Scientist: The target is a hemerythrin-like domain-containing protein from Planctomycetota.

Target sequence: MEVIEWNESYSVGVEELDEQHKRLFKMINTLFEAPATGMGPQSLSYLLADMREYASVHFSTEERYMSECAYPDTANHIRAHQYYRNQVNALCARNVTDKSQLPADMLRFLYEWLAEHILSCDKRYAPFLARDRSTGQLSGSTSTPLRRR

Starting minibinder: MDELIEVLLELIEELIEKAEKKLSKDGKKETFKEFKKMIKEAKKEAKKATNPREIRKILFRLVMKLGKILNKLKQ

Folding the sequences together gives this model.
């Protein structure tokens, strides 16, 4: 019983990125499948490690795609990635020192990441990825893209 | 109460406060009514739920819907 399910309206038009975005949905569903008594310490540690690994792999992938298509707002997007990296690291540090409220703060962070970044910021680069793929298919042609939102 | 349910309720409250501040100033009554309608419907569903995991699902879906409405207003 999934808490949330992928919807094609969430797609950015690139399968590799969409599959990575689906991993965040899986992490949220994992958190929500916890018993009412809470997650055990080992399960919490595994989810935090998964969040850290996901941030590393996914942000690197996105930054590569944005660079390749010359997305105009790349610098701001990378700054948002820095914020999320810092938040994941802070959550991981709390797993060692003070686990009070940790599952609640993990949910708040995952929601912020999903709603503010994946479903909003990442959608903004999608038209630029689509344009770059069309330009690449016109082999030997270079066009000056119009700025798009 | 379930720890995740508590944070979901807090998120909904934050979204309501943000909407009240923004929508009331802008005079967007129809969007505000839609906001309240979604909250009322989610409360009805939550009363029928038989376990905390169902409540988590209902509240998270509400959080997502409310957030989406607010994000559209930024455009």
């Amino acid at each position: 019983m999934e808490v949330i399910e992928w919807n094609e309206s969430y797609s950015v038009g690139v399968e590799e990125l969409d599959e990575q975005h689906k991993r965040l949905f899986k992490m949220i569903n994992t958190l929500f499948e916890a018993p009412a008594t809470g997650m055990g310490p080992q399960s919490l540690s595994y989810l935090l490690a998964d969040m850290r690994e996901y941030a590393s792999v996914h942000f690197s992938t996105e930054e590569r795609y944005m660079s390749e298509c010359a997305y105009p707002d790349t610098a701001n997007h990378i700054r948002a990635h820095q914020y999320y990296r810092n938040q994941v690291n802070a959550l991981c540090a709390r797993n060692v020192t003070d686990k009070s409220q940790l599952p609640a703060d993990m949910l708040r962070f995952l929601y912020e990441w999903l709603a503010e970044h994946i479903l909003s910021c990442d959608k903004r680069y999608a038209p630029f990825l689509a344009r770059d793929r069309s330009t690449g298919q016109l082999s030997g042609s270079t066009s000056t893209p119009l700025r798009r939102r | 109460m379930d720890e995740l349910i508590e944070v979901l309720l807090e998120l909904i409250e934050e979204l309501i406060e943000k909407a009240e501040k923004k929508l009331s100033k802008d005079g967007k009554k129809e969007t505000f009514k839609e906001f309240k309608k979604m909250i009322k419907e989610a409360k009805k569903e939550a009363k029928k739920a038989t376990n905390p995991r169902e409540i988590r699902k209902i509240l998270f879906r509400l959080v997502m819907k409310l957030g989406k409405i607010l994000n559209k207003l930024k455009q």

Colleague: All structures and binding changes here come from computer predictions, not laboratory measurements.

Scientist: The first round swaps binder residues Glu3→Gln + Arg53→Lys + Gly67→Arg. On the target, Glu3 touches Pro103 and Ala104, Arg53 hydrogen-bonds to the Glu33 backbone, and Gly67 grazes Tyr111. What happens?

Colleague: The set is predicted to improve binding and becomes the running best. Arg67 forms salt bridges with target Glu112 and Glu116 and hydrogen-bonds to Tyr111. Lys53 adds a salt bridge to target Glu33, while Gln3 shifts to the target's Ser100 backbone. Placing positive charge beside an acidic patch probably helps, though no swap is isolated.

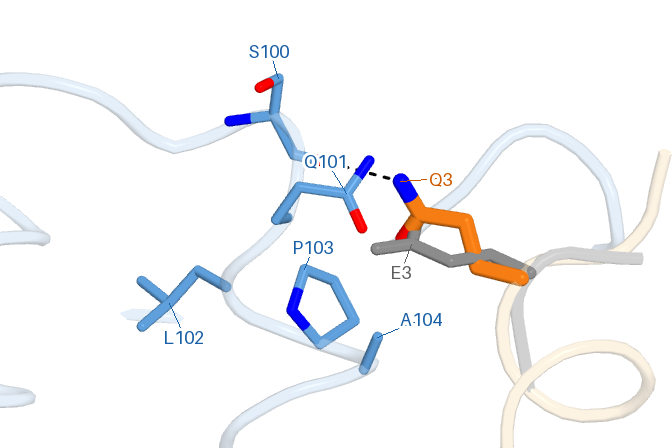
Glu3→Gln beside target Ser100, Pro103 and Ala104, with the old side chain gray, the new one orange and target residues blue. Throughout, dashed lines are the polar contacts of just the one model drawn; the discussion ignores those that don't recur across predictions.

Scientist: Next is Val7→Ile + Leu8→Val + Glu10→Ser + Leu15→Asn. On the target, Val7 meets Ala104 and Leu107, Leu8 meets Phe32 and Leu107, Glu10 pairs with Arg108, and Leu15 brushes Tyr111.

Colleague: This is a far poorer predicted binder, with no reliable bound arrangement. Reshaping two hydrophobic contacts while removing a salt bridge may unseat the binder's first helix.

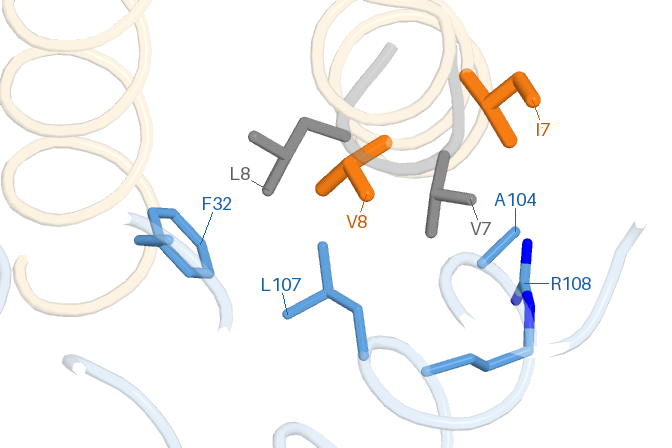
Val7→Ile + Leu8→Val overlaid on the earlier pose, near target Phe32, Ala104 and Leu107.

Scientist: What about Leu4→Phe + Met64→Leu? Leu4 rests against target Leu31, Pro103 and Leu107, and Met64, in the third helix, against target Tyr111 and Leu114.

Colleague: The pair is predicted to be neutral and isn't kept. Phe4 additionally reaches target Ala34 and Ala104, and Leu64 reaches target Ile4. Both sites seem to accept these hydrophobic alternatives, but more contact need not bring a gain.

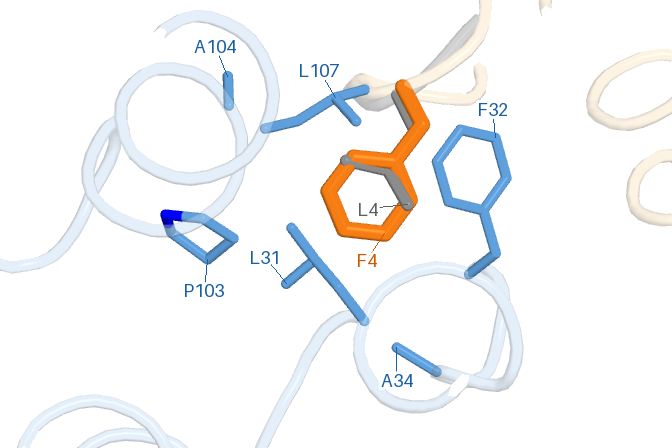
Leu4→Phe among target Leu31, Ala34, Pro103 and Leu107.

Scientist: And Leu8→Thr + Glu14→Asp? Leu8 lies on target Phe32 and Leu107, and Glu14 forms a salt bridge with target Arg108.

Colleague: They are predicted to be severely damaging, and the binder's placement becomes uncertain. Threonine offers less hydrophobic surface and aspartate has less reach, so two attachments on the first helix may weaken together.

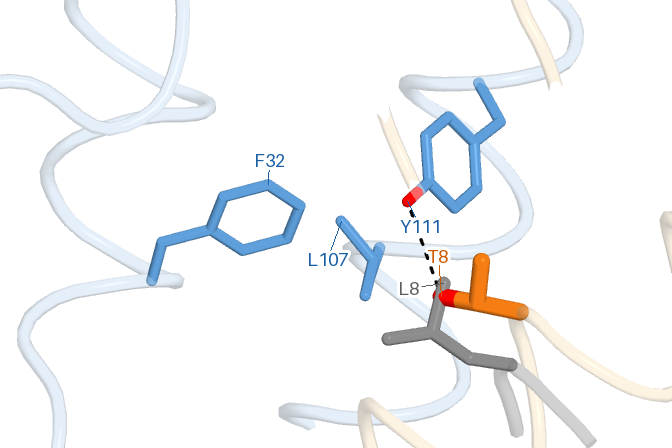
Leu8→Thr beside target Phe32, Leu107 and Tyr111.

Scientist: Leu8→Ser + Phe32→Leu changes that leucine again, along with the binder's own Phe32, a second-helix residue without a stable target contact.

Colleague: That is predicted to diminish binding. Ser8 hydrogen-bonds to target Tyr111, which loses its bond to binder Arg67, and Leu32 stays off the interface. The new polar contact apparently cannot replace leucine's packing against target Phe32 and Leu107.

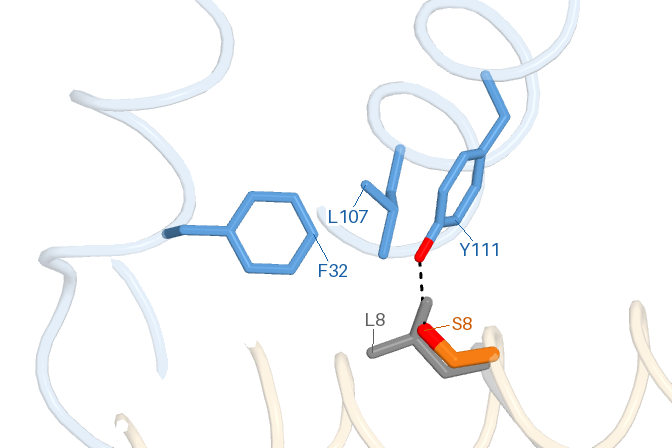
Leu8→Ser with target Phe32, Leu107 and Tyr111.

Scientist: How does Met1→Ser + Leu4→Phe + Glu10→Asp fare? Binder Met1 has no lasting target partner, Leu4 sits by target Leu31, Pro103 and Leu107, and Glu10 pairs with target Arg108.

Colleague: It is predicted to impair binding greatly. No dependable complex emerges, so contacts can't explain the drop. Phe4 is tolerated in round three, which argues against blaming it alone.

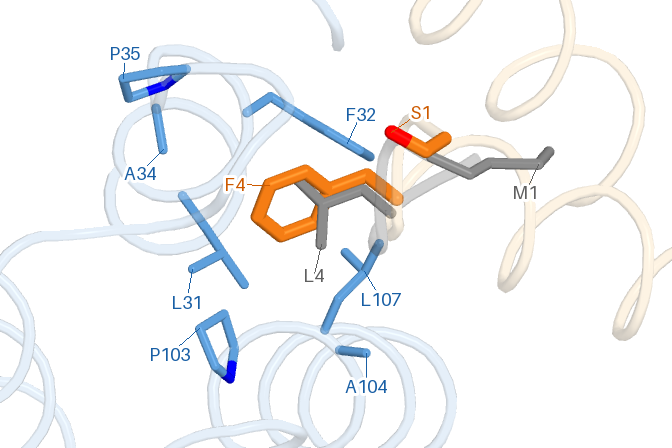
Leu4→Phe + Met1→Ser, shown with target Leu31, Phe32, Pro103 and Leu107.

Scientist: Then comes Leu4→Lys + Leu8→Ile + Phe60→Asn. Both leucines touch target Leu107 and its surroundings, while Phe60 nestles among target Val3, Ile4, Phe32 and Tyr111.

Colleague: The result is a much poorer predicted binder that can't be placed with confidence. A charge at position 4 and a small polar group at 60 probably suit these hydrophobic surfaces badly.

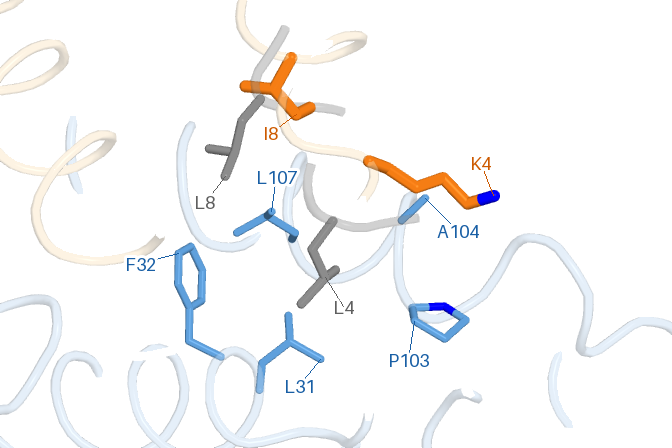
Leu4→Lys + Leu8→Ile superimposed on the earlier pose, near target Leu31, Phe32 and Leu107.

Scientist: What of Gln3→Leu + Glu10→Trp + Arg56→Lys? On the target, Gln3 bonds to the Ser100 backbone and Glu10 to Arg108. Arg56 leans on target Phe32 and hydrogen-bonds to the backbone there and at Ala34 and Pro35.

Colleague: These are predicted to be highly deleterious, leaving no trustworthy pose. Lysine keeps the charge but lacks arginine's broad array of hydrogen-bond donors, which may matter here. The other swaps also remove polar partners.

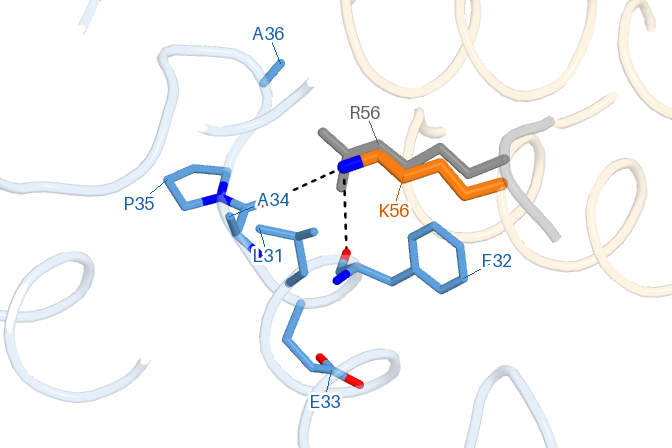
Arg56→Lys beside target Phe32, Ala34 and Pro35.

Scientist: Consider Leu15→Phe + Arg56→Pro + Lys57→Leu. Leu15 skims target Tyr111, Arg56 holds that same backbone stretch, and Lys57 touches target Val3 and bonds to the target's Met1 backbone.

Colleague: The combination is predicted to diminish binding sharply, and its docking is unresolved. Proline cannot supply arginine's hydrogen bonds and may distort the third helix, while leucine lacks Lys57's donor group.

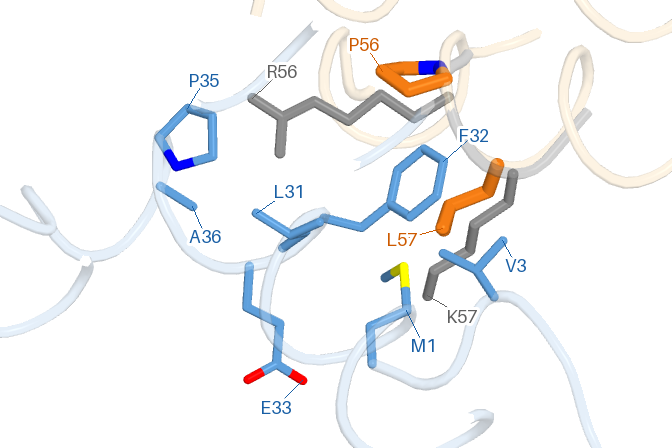
Arg56→Pro + Lys57→Leu near target Met1, Val3 and Phe32.

Scientist: And Leu4→Ile + Glu14→His + Leu15→Trp? The old residues meet, respectively, the target's Leu31, Pro103 and Leu107 patch, its Arg108 and, faintly, its Tyr111.

Colleague: This too is a far poorer predicted binder. Ile4 trades target Pro103 for Phe32, and His14 loses the salt bridge. Trp15 hydrogen-bonds to target Tyr111, but binder Arg67 no longer does, and binder Phe60 and Arg61 release target Val3 and Glu2. Changes on one helix seem to disturb the other.

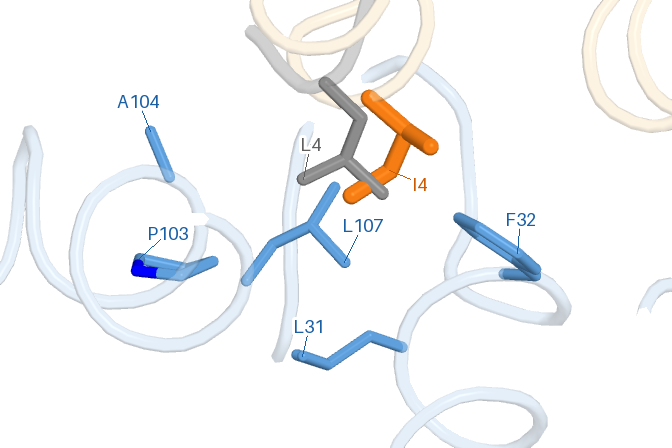
Leu4→Ile among target Leu31, Phe32, Pro103 and Leu107.

Scientist: Lys22→Glu + Pro52→Ile alters the first and third helices, at positions with no consistent target contact. What follows?

Colleague: The pair is predicted to be beneficial and joins the running best. Ile52 now touches target Ala36, while Glu22 stays off the interface. Binder Gln3 gains a bond to the target's Ala104 backbone, and Arg56 loses its bond to target Pro35. The added packing or altered helix stability could account for the gain.

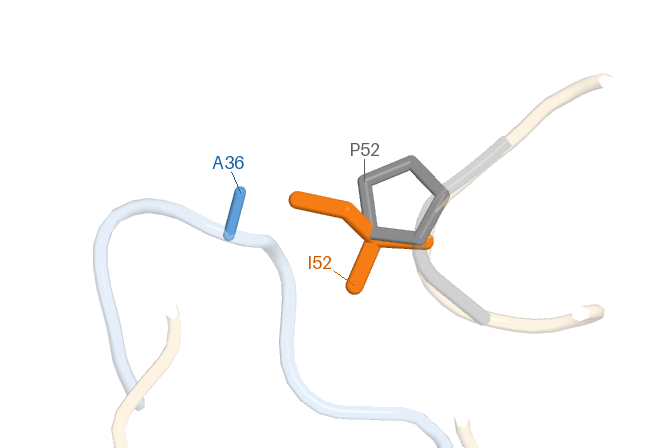
Pro52→Ile beside target Ala36.

Scientist: Now Leu15→Met + Arg56→Glu + Val63→Ala. Val63 rests on target Tyr111, which Leu15 only grazes, and Arg56 bonds to the target backbone at Phe32 and Ala34.

Colleague: They are predicted to be very damaging, with no credible complex. Glutamate cannot donate hydrogen bonds to backbone carbonyls and might be repelled by target Glu33, making it a plausible, unproven cause.

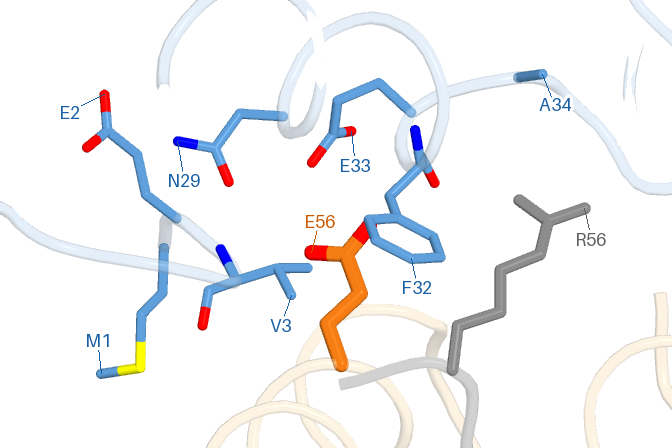
Arg56→Glu overlaid on the earlier pose, near target Phe32, Glu33 and Ala34.

Scientist: What about Leu4→Phe + Lys28→Arg + Val63→Ala + Met64→Leu? On the target, Leu4 contacts Leu31, Phe32, Pro103 and Leu107, Val63 contacts Tyr111, and Met64 contacts Tyr111 and Leu114. Lys28 sits in a binder loop without a regular target partner.

Colleague: Together they are predicted to boost binding, and all four enter the running best. Phe4 adds target Ala34, Leu64 adds target Ala115, and Arg28 remains unengaged. Ala63 still touches target Tyr111 and now hydrogen-bonds to it through its own backbone, while binder Phe60 gains target Leu114. A smaller residue at 63 may let the helix settle closer. Since the swaps at 4 and 64 are neutral together in round three, the benefit seems to depend on context.

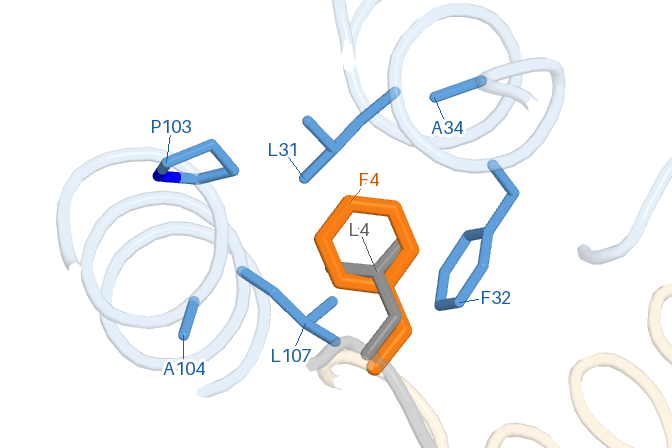
Leu4→Phe with target Leu31, Phe32, Ala34, Pro103 and Leu107.

Scientist: Next is Gln3→Asn + Leu11→Phe + Phe60→His + Leu64→Phe. On the target, Gln3 meets Pro103 and Ala104, Leu11 meets Arg108 and Tyr111, and Leu64 meets Tyr111, Leu114 and Ala115. Phe60 spans target Val3, Ile4, Ile28, Phe32, Tyr111 and Leu114.

Colleague: That set is predicted to impair binding severely, and no pose is convincing. Histidine may be too polar for Phe60's hydrophobic pocket, and two new rings could crowd target Tyr111.

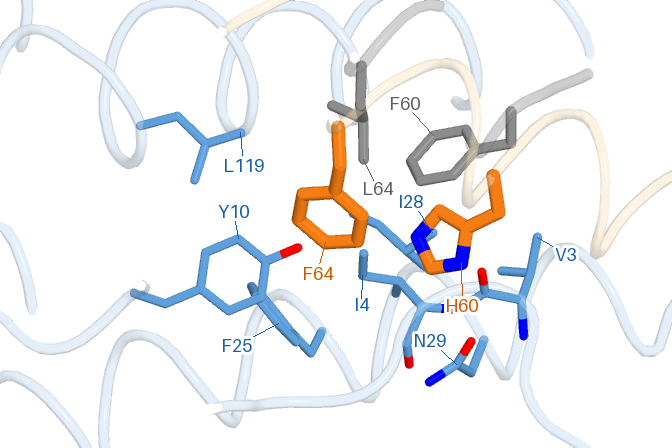
Phe60→His + Leu64→Phe placed on the earlier pose, with target Val3, Ile4, Ile28 and Leu119.

Scientist: And Leu8→Ser + Thr31→Ala + Arg56→Met + Asn71→Tyr? Leu8 and Arg56 both lean on target Phe32, with Arg56 also bonding to the backbone. Thr31 has no persistent contact, and Asn71 brushes target Ala115, Glu116 and Ser120.

Colleague: A much poorer predicted binder results, its position on the target uncertain. Losing Leu8's hydrophobic bulk together with Arg56's hydrogen bonds is a likely explanation.

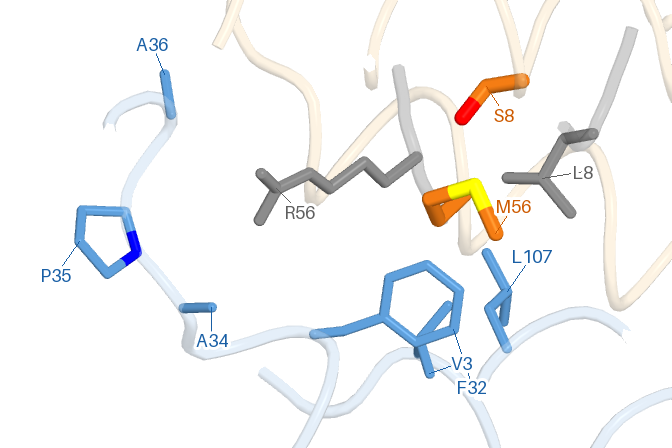
Arg56→Met + Leu8→Ser superimposed on the earlier pose, near target Phe32, Ala34 and Leu107.

Scientist: Phe4→Leu + Leu8→Phe + Phe60→His changes three residues that all touch target Phe32. How does that go?

Colleague: It is predicted to be strongly deleterious, again without a reliable pose. Leucine at 4 serves in earlier running bests, so suspicion falls more on crowding at 8 or polarity at 60.

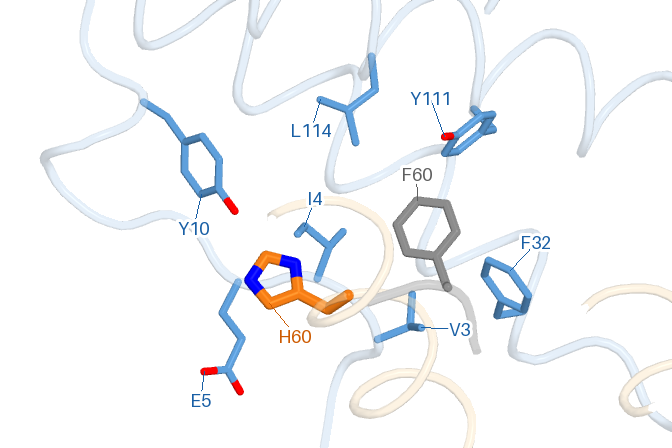
Phe60→His overlaid on the earlier pose, among target Val3, Ile4, Phe32, Tyr111 and Leu114.

Scientist: What about Glu14→Asp + Arg67→Leu? Glu14 pairs with target Arg108, while Arg67 bridges to target Glu112 and Glu116 and lies against Ala115.

Colleague: The pair is predicted to diminish binding. Leu67 keeps target Ala115, but the salt bridges at both positions vanish, and binder Phe4 and Leu11 lose some packing. A new bridge from binder Lys57 to target Glu33 apparently can't compensate. Both reach and charge probably matter.

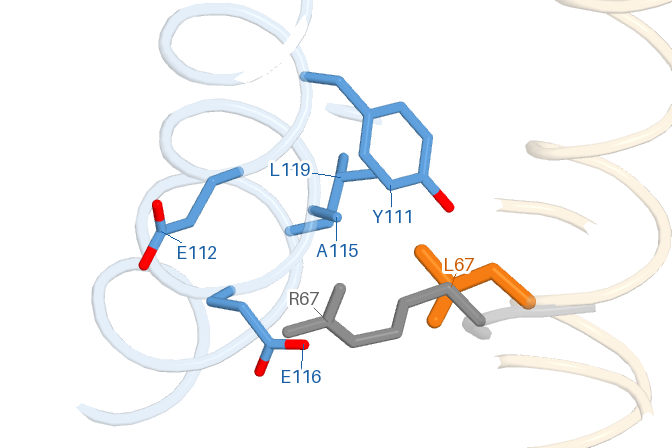
Arg67→Leu beside target Glu112, Ala115 and Glu116.

Scientist: And Glu10→Asp + Asp26→Glu? Glu10 also pairs with target Arg108, whereas Asp26 is in a binder loop off the interface.

Colleague: These are predicted to be tolerated, with no real gain, so the running best stands. Asp10 only grazes target Arg108, and Glu26 finds no partner. The bridge from position 10 looks dispensable here, perhaps because binder Glu14 remains.

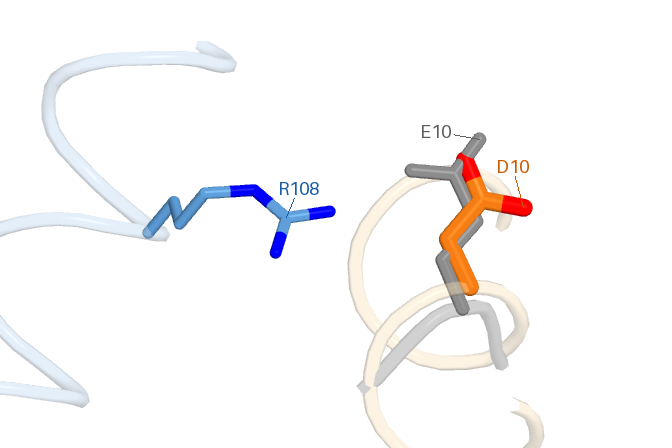
Glu10→Asp beside target Arg108.

Scientist: How about Leu8→Ser + Asn71→Leu + Leu73→Tyr? Leu8 covers target Phe32 and Leu107, Asn71 skims target Ala115, Glu116 and Ser120, and Leu73 has no stable target contact.

Colleague: This is a poorer predicted binder. Ser8 loses that packing, Leu71 stays peripheral, Tyr73 remains unengaged, and binder Phe60 loses target Leu114. As with other serine variants at 8, the missing hydrophobic side chain is a likely cost.

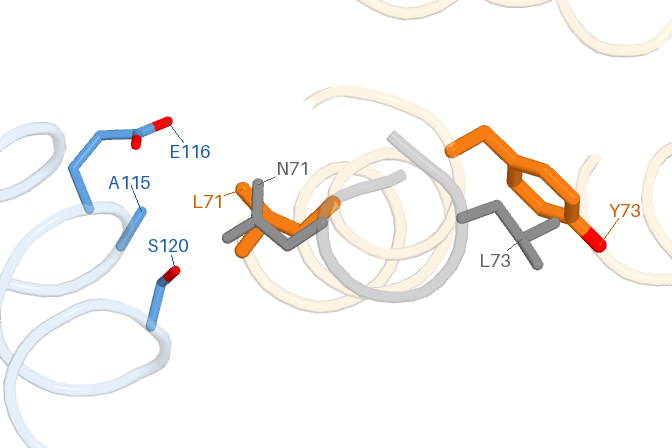
Asn71→Leu + Leu73→Tyr, shown with target Ala115, Glu116 and Ser120.

Scientist: Which design comes out best overall?

Colleague: The one from round thirteen, a far better predicted binder than the start, with a confidently modelled interface. It carries Glu3→Gln + Leu4→Phe + Lys22→Glu + Lys28→Arg + Pro52→Ile + Arg53→Lys + Val63→Ala + Met64→Leu + Gly67→Arg.

Its sequence: MDQFIEVLLELIEELIEKAEKELSKDGRKETFKEFKKMIKEAKKEAKKATNIKEIRKILFRLALKLRKILNKLKQ

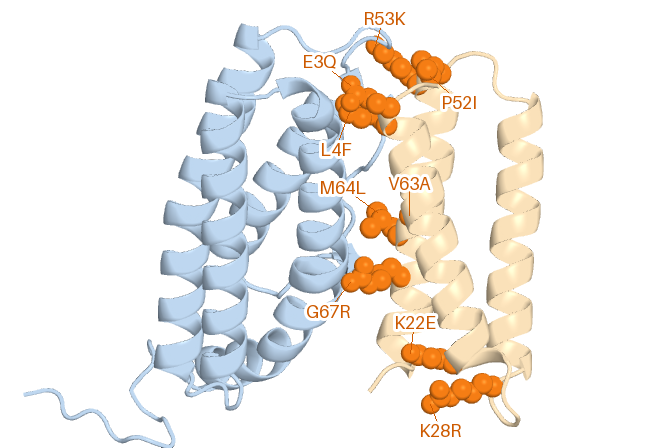
The whole final complex, with the target pale blue, the binder pale orange and side chains that differ from the start as orange spheres.

Scientist: So what does this target want from a binder?

Colleague: The predictions favor a hydrophobic face built from two helices. On the first, Phe4, Val7, Leu8 and Leu11 cover the target around Phe32, Leu107 and Tyr111, with leucine also acceptable at 4. On the third, Phe60 fills the pocket between target Ile4, Phe32 and Tyr111, supported by small Ala63 and aliphatic Leu64.

Around that face, they favor Arg56 for the target backbone at Phe32 and Ala34, Arg67 for target Glu112 and Glu116, and Glu14 for target Arg108. Binder Gln3, Lys53 and Arg61 add hydrogen bonds to the target backbone.

They disfavor designs that replace Leu8 or Arg56, put polar residues at 60, shorten Glu14 or remove the charge at 67. Every round combines swaps, so each of these single-position preferences remains an inference.